Side-chain replacements in a minibinder against a DUF4242 protein

The target is a DUF4242 domain-containing protein from Cyanobacteriota, and the binder is a 63-residue minibinder. All structures and binding outcomes described here are computed predictions, not measurements.

Target sequence: MTLIIVETDRPAPITPEVLADEGNRVFPCLAARKATWRYSLLSGDRRRMICSFEAPDAEAVRMSYRTAYLPFEKMWVDHLREPEGIPPVGNESALVVAEIAYPAGLSEPEQQAQWQVITQRLLPCYAERGVEWVRSHVSPDQTLILSELNAPDPALIEAAHRQVGLPLSRLWSATLLKP

Starting design: NREENLSFQIAFAKQGFKQYLKENADSGKSYEELKAEFSKKFLEMFPSFPELSGEPDPFSILD

Modelled complex:
Amino acid sequence: MTLIIVETDRPAPITPEVLADEGNRVFPCLAARKATWRYSLLSGDRRRMICSFEAPDAEAVRMSYRTAYLPFEKMWVDHLREPEGIPPVGNESALVVAEIAYPAGLSEPEQQAQWQVITQRLLPCYAERGVEWVRSHVSPDQTLILSELNAPDPALIEAAHRQVGLPLSRLWSATLLKP
Amino acid sequence: NREENLSFQIAFAKQGFKQYLKENADSGKSYEELKAEFSKKFLEMFPSFPELSGEPDPFSILD
């Protein structure tokens, strides 16, 4: 079993009724392919959603979306990173998603060093500002990093990225949807 | 955001039960039998629903 991230962008806000329709279509397809929904993160404007699945492979999730006629922006294998010990939980009023993306890619040395830069420079900078790191989702080539953070003021996250010189391609308050 | 998660699960349940009734229209089962069957399957998919709902009968929303 592996973890899969699906990124969804929509031109109109995703309502509870649309989510219910899409979920009722895709969940049987996922079950038939031994895939399970773990949770989703929905942006405040309801136009961006990140879904987490456990599945045999990404193809199981991809075929489920295709069979259900669901669009998606990206789908990738999730190399999950979590704090040691008991993982913190997302704070309902402070859950934020911070995204780092390298659309032009990274060289092989940069790919190999990227998570080390995150752990040695960015995560301590979050901690100094009172931003709590919940978990990160990292693509195998390190070009996509989605961090779940507890931060009552998103400006603290912006400041941390600026200080360490890392990109911040998206930053949004999130609603956690789970089984 | 607890209210938002609940709203999505309620919508999932209502639409799913409507489809379940349609798929089982020829089953010979009563409404109450189909509701009980659906509710059991829904809880397997959404185990947090009773706690999130907070209602004595979380599935009263299906009626």

The starting design lays its first helix across the target. Near the helix's beginning, binder Glu4 forms a salt bridge with target Arg46 and a hydrogen bond to Thr175, while binder Asn5 and Gln9 hydrogen-bond to the backbone of target Lys178. Binder Phe8, Ala11, Phe12 and Gln15 follow a helical stretch of the target from Pro16 to Phe27. A second binder patch, Met45 to Ser48, meets target Phe27, Trp37 and the terminal Pro179. This design is the initial running best.

1. Where Phe8Asp and Ala11Val are made, predicted affinity falls steeply. In the first helix, Phe8 rests against target Leu19 and Leu177, and Ala11 against target Pro16. The variant cannot be placed reliably on the target. A carboxylate between two leucines is a likely cost, although the bulkier valine may contribute too. Neither replacement is kept.

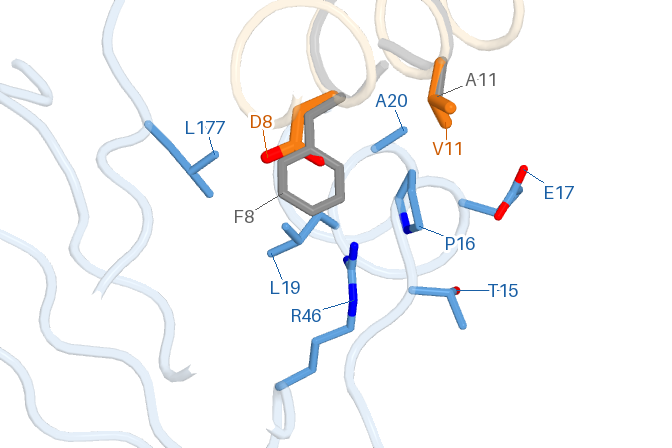
Phe8Asp and Ala11Val laid onto the earlier pose, with old side chains gray, new ones orange, and target residues including Pro16, Leu19 and Leu177 blue. In every panel, a dashed line is a polar contact in that particular model; only those that persist from model to model count as bonds in the text.

2. It seems that Phe8Ile and Pro47Leu, when placed in the running best, are very unfavorable to predicted binding. No dependable pose emerges. Isoleucine stays hydrophobic but may not reach the target leucines as the ring does. In the binder's loop, Pro47 lies against target Pro179, and losing its rigidity could loosen that patch. The two effects cannot be separated.

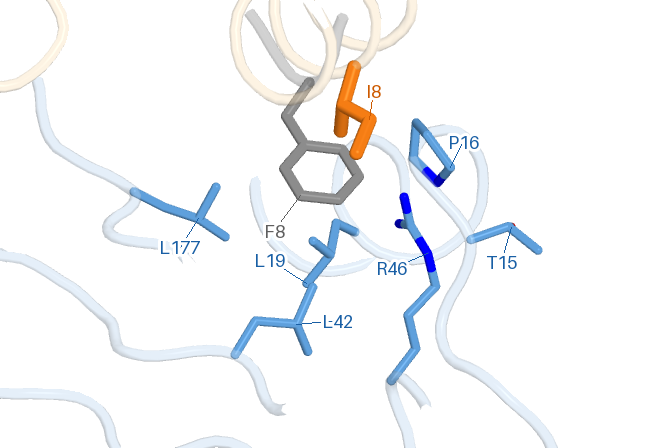
Phe8Ile overlaid on the earlier pose, near target Pro16, Leu19, Leu42 and Leu177.

3. For the variant with Phe12Trp and Phe46Val, the computed verdict is strongly detrimental. Helical Phe12 covers target Ala20, Gly23 and Phe27, while Phe46 in the binder's loop touches target Trp37 and Pro179. The new contacts are uncertain. Tryptophan may be too large for the first site, valine too small for the second, or both.

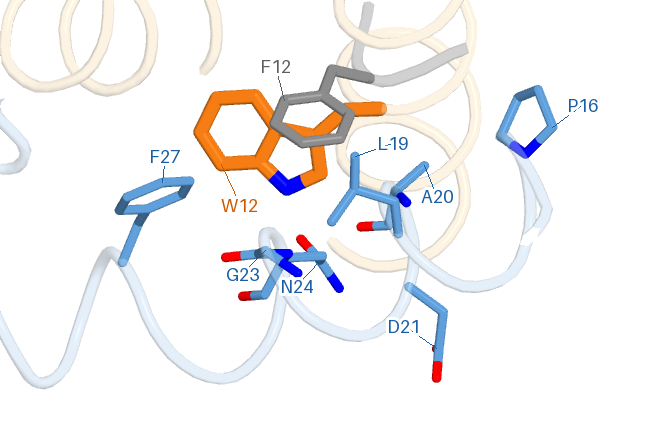
Phe12Trp beside target Ala20, Gly23, Asn24 and Phe27.

4. Carrying Phe46Pro alone, the modelled complex appears far less stable than the running best. The aromatic ring that met target Trp37 and Pro179 is gone, and the binder has no convincing placement. Proline offers less surface and restricts the backbone, so it probably disturbs both the packing and the shape of the loop.

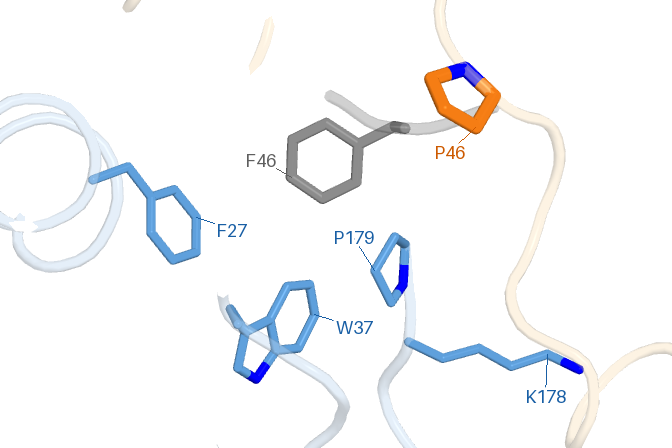
Phe46Pro laid onto the earlier pose, with target Phe27, Trp37 and Pro179.

5. Where Ser48Ile is made, the binder's expected affinity drops sharply. Ser48, in the third helix, hydrogen-bonds to the backbone of target Pro179. The variant yields no trustworthy pose, but isoleucine has no hydroxyl and brings branched bulk, which plausibly suits this polar contact at the target's chain end poorly.

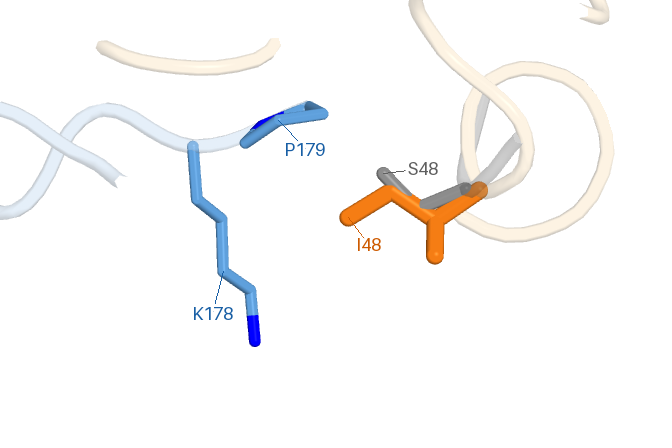
Ser48Ile overlaid on the earlier pose, next to target Lys178 and Pro179.

6. Phe12Glu, placed in the running best, seems highly unfavorable to modelled binding. Where the variant would sit is unclear. The surface that Phe12 covers, target Ala20, Gly23 and Phe27, is nonpolar, so a glutamate there would probably shed water without finding a compensating charge. The starting design remains the running best.

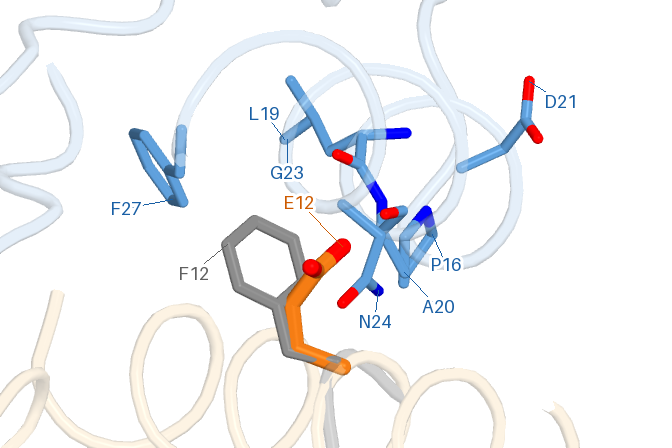
Phe12Glu laid onto the earlier pose, facing target Ala20, Gly23, Asn24 and Phe27.

7. For Asn1Gly with Ser7Glu, the predicted verdict is beneficial. The binder's first residue only grazes target Glu92 and Thr175, before and after. In the first helix, Ser7 hardly reaches target Pro16, whereas Glu7 packs against it and forms a salt bridge with target Arg46. Binder Phe8 also gains contact with target Thr15 and Arg46. The contacts suggest that the longer, charged glutamate is responsible, but no variant isolates it. Both replacements enter the running best.

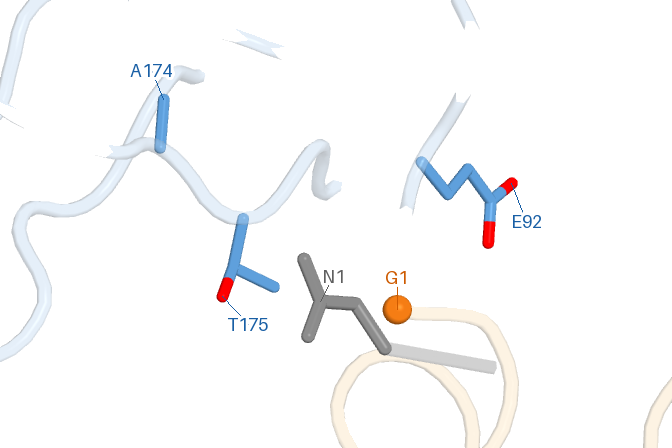
Asn1Gly with target Glu92, Ala174 and Thr175.

8. Carrying Glu7Ser and Ala11Tyr, the complex is predicted to be much less stable than the running best. Serine gives up the salt bridge to target Arg46 and most of the contact with Pro16. Tyr11 still meets target Pro16 and adds packing and a hydrogen bond with Glu17. Meanwhile, binder Phe8 trades target Thr15 and Pro16 for Trp37, and binder Glu4 loses its hydrogen bond to target Thr175. The reversion, a helix displaced by the large tyrosine, or both could be responsible.

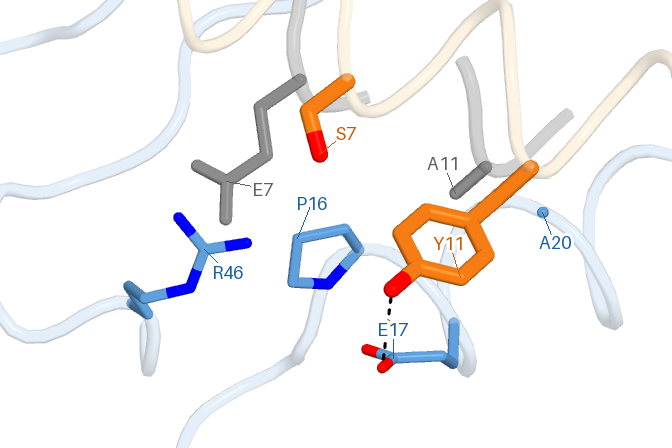
Ala11Tyr and Glu7Ser near target Pro16, Glu17, Ala20 and Arg46.

9. Where Phe12Met is made, predicted affinity climbs substantially. In the running best, Phe12 touches target Leu19, Ala20, Gly23 and Phe27. Methionine leaves Leu19, keeps the others, and meets target Asn24 through packing and a backbone hydrogen bond. Binder Phe8 now reaches target Trp37. A slim, flexible hydrophobic chain may fit this helical surface better than a rigid ring. The gain comes even though binder Glu4 and Glu7 lose their salt bridges to target Arg46 and Glu4 its hydrogen bond to target Thr175. This design becomes the running best.

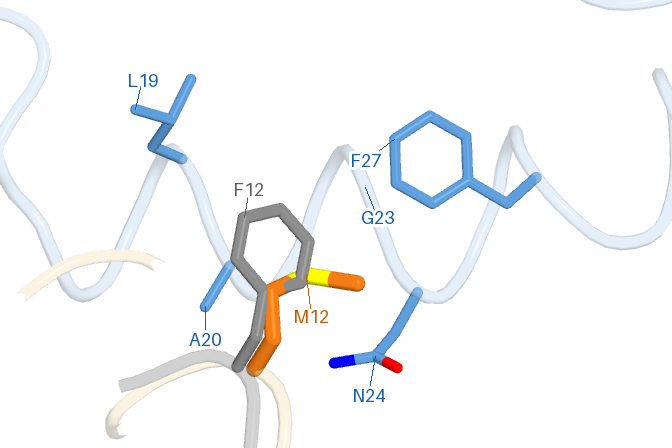
Phe12Met against target Leu19, Ala20, Gly23, Asn24 and Phe27.

10. It seems that Glu4Arg and Met12Leu together are very unfavorable to computed binding. Leucine keeps the same partners as methionine, so the contacts reveal no defect there, though its branched shape could matter. Arg4 retains the packing against target Thr175 and hydrogen-bonds to the backbone of target Ser43 and Gly44, but it also approaches target Arg46. Repulsion between these positive charges is a plausible cost, even with binder Glu7 regaining its salt bridge.

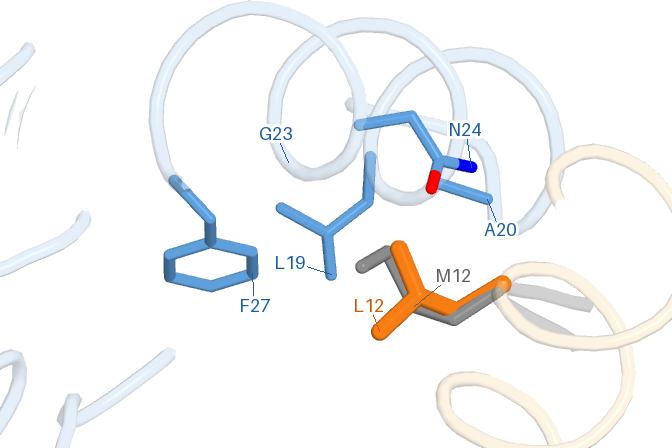
Met12Leu with target Ala20, Gly23, Asn24 and Phe27.

11. For Glu4Met, the predicted verdict is essentially neutral. Glu4 lies against target Thr175, and methionine extends that contact to target Pro16 and Leu42. The extra packing brings no clear benefit, but the result suggests that this position does not need a negative charge. The running best keeps Glu4.

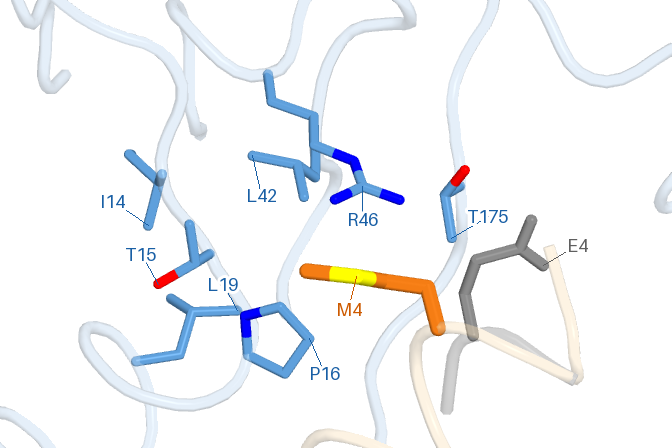
Glu4Met among target Pro16, Leu42, Arg46 and Thr175.

12. Carrying Ser48Trp, the modelled complex appears far less stable than the running best. Serine's hydrogen bond to the backbone of target Pro179 is again at stake, and no reliable arrangement is found. As with isoleucine, a large, mostly nonpolar side chain seems unable to stand in for a small polar one.

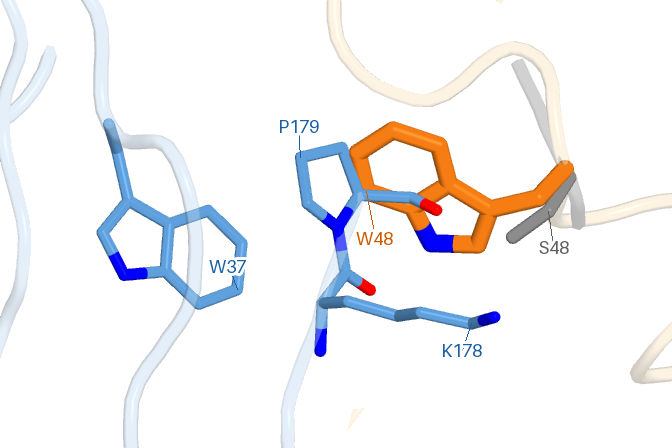
Ser48Trp laid onto the earlier pose, near target Trp37, Lys178 and Pro179.

13. Where Phe46Ile and Ser48Val are made, expected affinity falls a long way. In the running best, Phe46 contacts target Phe27, Trp37 and Pro179, with binder Ser48 hydrogen-bonded nearby. The variant's placement is unresolved. Losing the aromatic face or the hydroxyl could each explain the result, in line with the single replacements at these positions.

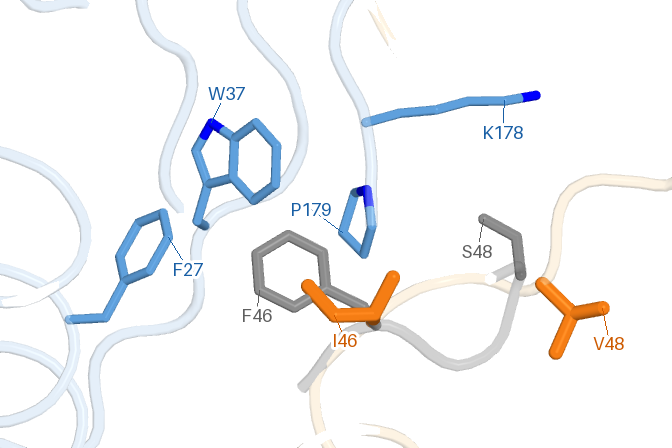
Phe46Ile and Ser48Val overlaid on the earlier pose, with target Phe27, Trp37 and Pro179.

14. Gly1Ser, placed in the running best, seems inconsequential for predicted binding. Either residue merely brushes target Glu92, Thr175 and Leu176, so the binder's tip probably contributes little. Binder Glu4 recovers its hydrogen bond to target Thr175 without a clear gain, and Gly1 stays.

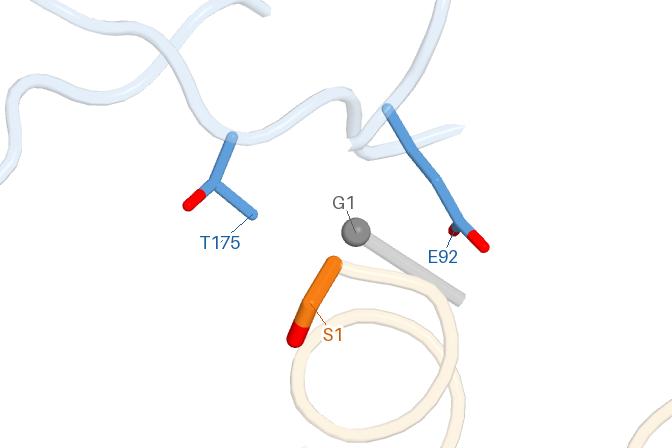
Gly1Ser beside target Glu92 and Thr175.

15. For Gln9Tyr with Gln15Met, both in the first helix, the computed verdict is strongly detrimental. Tyr9 preserves the hydrogen bond to the backbone of target Lys178 and adds contact with Pro179. Gln15 hydrogen-bonds to the backbone of target Glu17 and Asp21 and touches Ala20, whereas Met15 only rests against Asp21. Losing that amide is the likelier cause, although the tyrosine cannot be cleared.

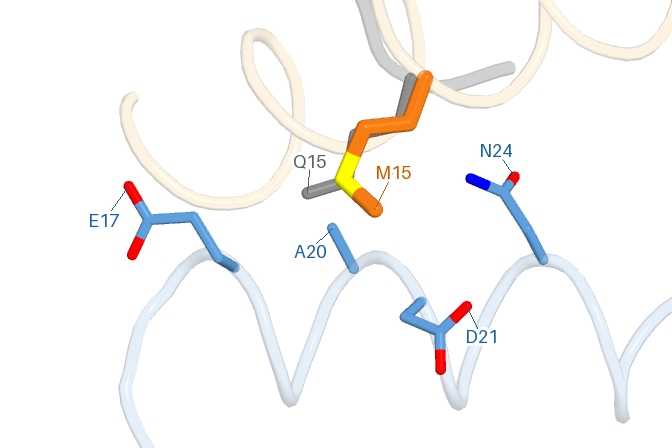
Gln15Met with target Glu17, Ala20, Asp21 and Asn24.

16. Carrying Met12Phe and Pro47Val, the predicted complex appears much less stable than the running best. It has no well-defined pose. Restoring phenylalanine undoes a favorable replacement against the target helix, which probably explains some of the loss. Valine may add to it by altering the loop where binder Pro47 meets target Pro179.

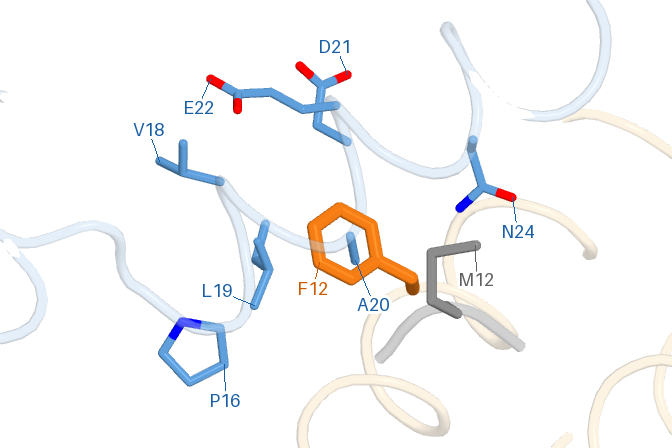
Met12Phe laid onto the earlier pose, near target Leu19, Ala20 and Asn24.

17. Where Gly16Asn is made, predicted affinity declines. Gly16, in the first helix, scarcely contacts target Asn24. Asparagine hydrogen-bonds to that residue, as binder Gln15 now does, but the backbone bond from binder Met12 to it disappears. The new bonds may come at the expense of a better arrangement, and the replacement is not kept.

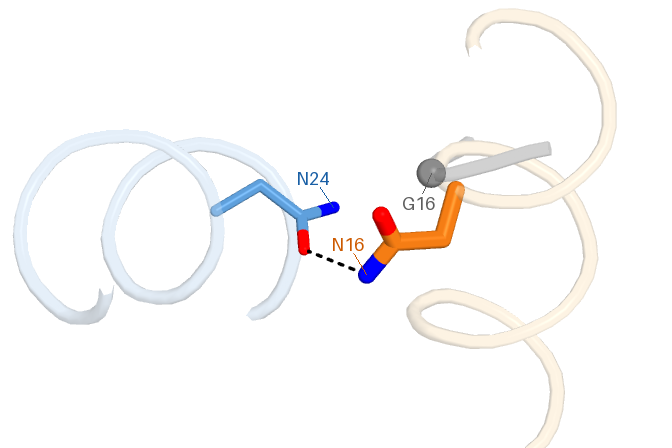
Gly16Asn beside target Asn24.

The best design overall is design 9, which carries Asn1Gly, Ser7Glu and Phe12Met and is predicted to bind far better than the start, with a confidently modelled interface.

Final design: GREENLEFQIAMAKQGFKQYLKENADSGKSYEELKAEFSKKFLEMFPSFPELSGEPDPFSILD

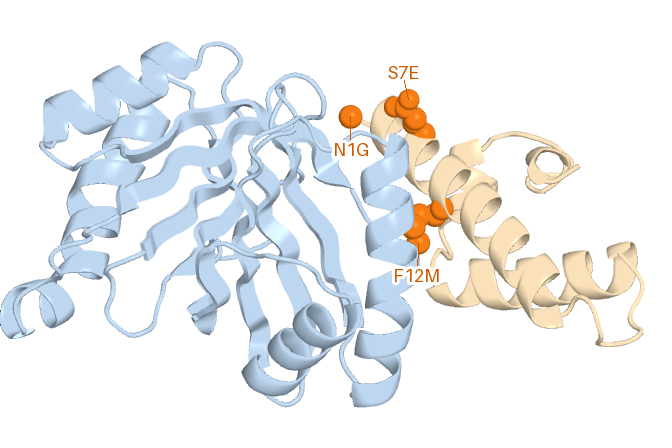
The whole final complex, with the target pale blue, the binder pale orange and the side chains that differ from the start as orange spheres.

Against this target, the predictions favor a first helix with a hydrophobic center and polar flanks. The clearest preference is for methionine at binder position 12, over target Ala20, Gly23, Asn24 and Phe27. Paired replacements also support, less directly, an aromatic ring at binder position 8, glutamate at 7, a small residue at 11 and a hydrogen-bonding glutamine at 15. Binder Asn5 and Gln9 hold the backbone of target Lys178, and glycine is preferred to asparagine at binder position 16.

In the binder's second patch, the predictions favor an aromatic Phe46 against target Trp37 and a small, polar Ser48 at the target's chain end, probably with Pro47 between them. Binder positions 1 and 4 allow some variation. The changes to avoid are acidic residues on the hydrophobic center, proline at 46, bulky nonpolar side chains at 48 and, more tentatively, a positive charge beside target Arg46.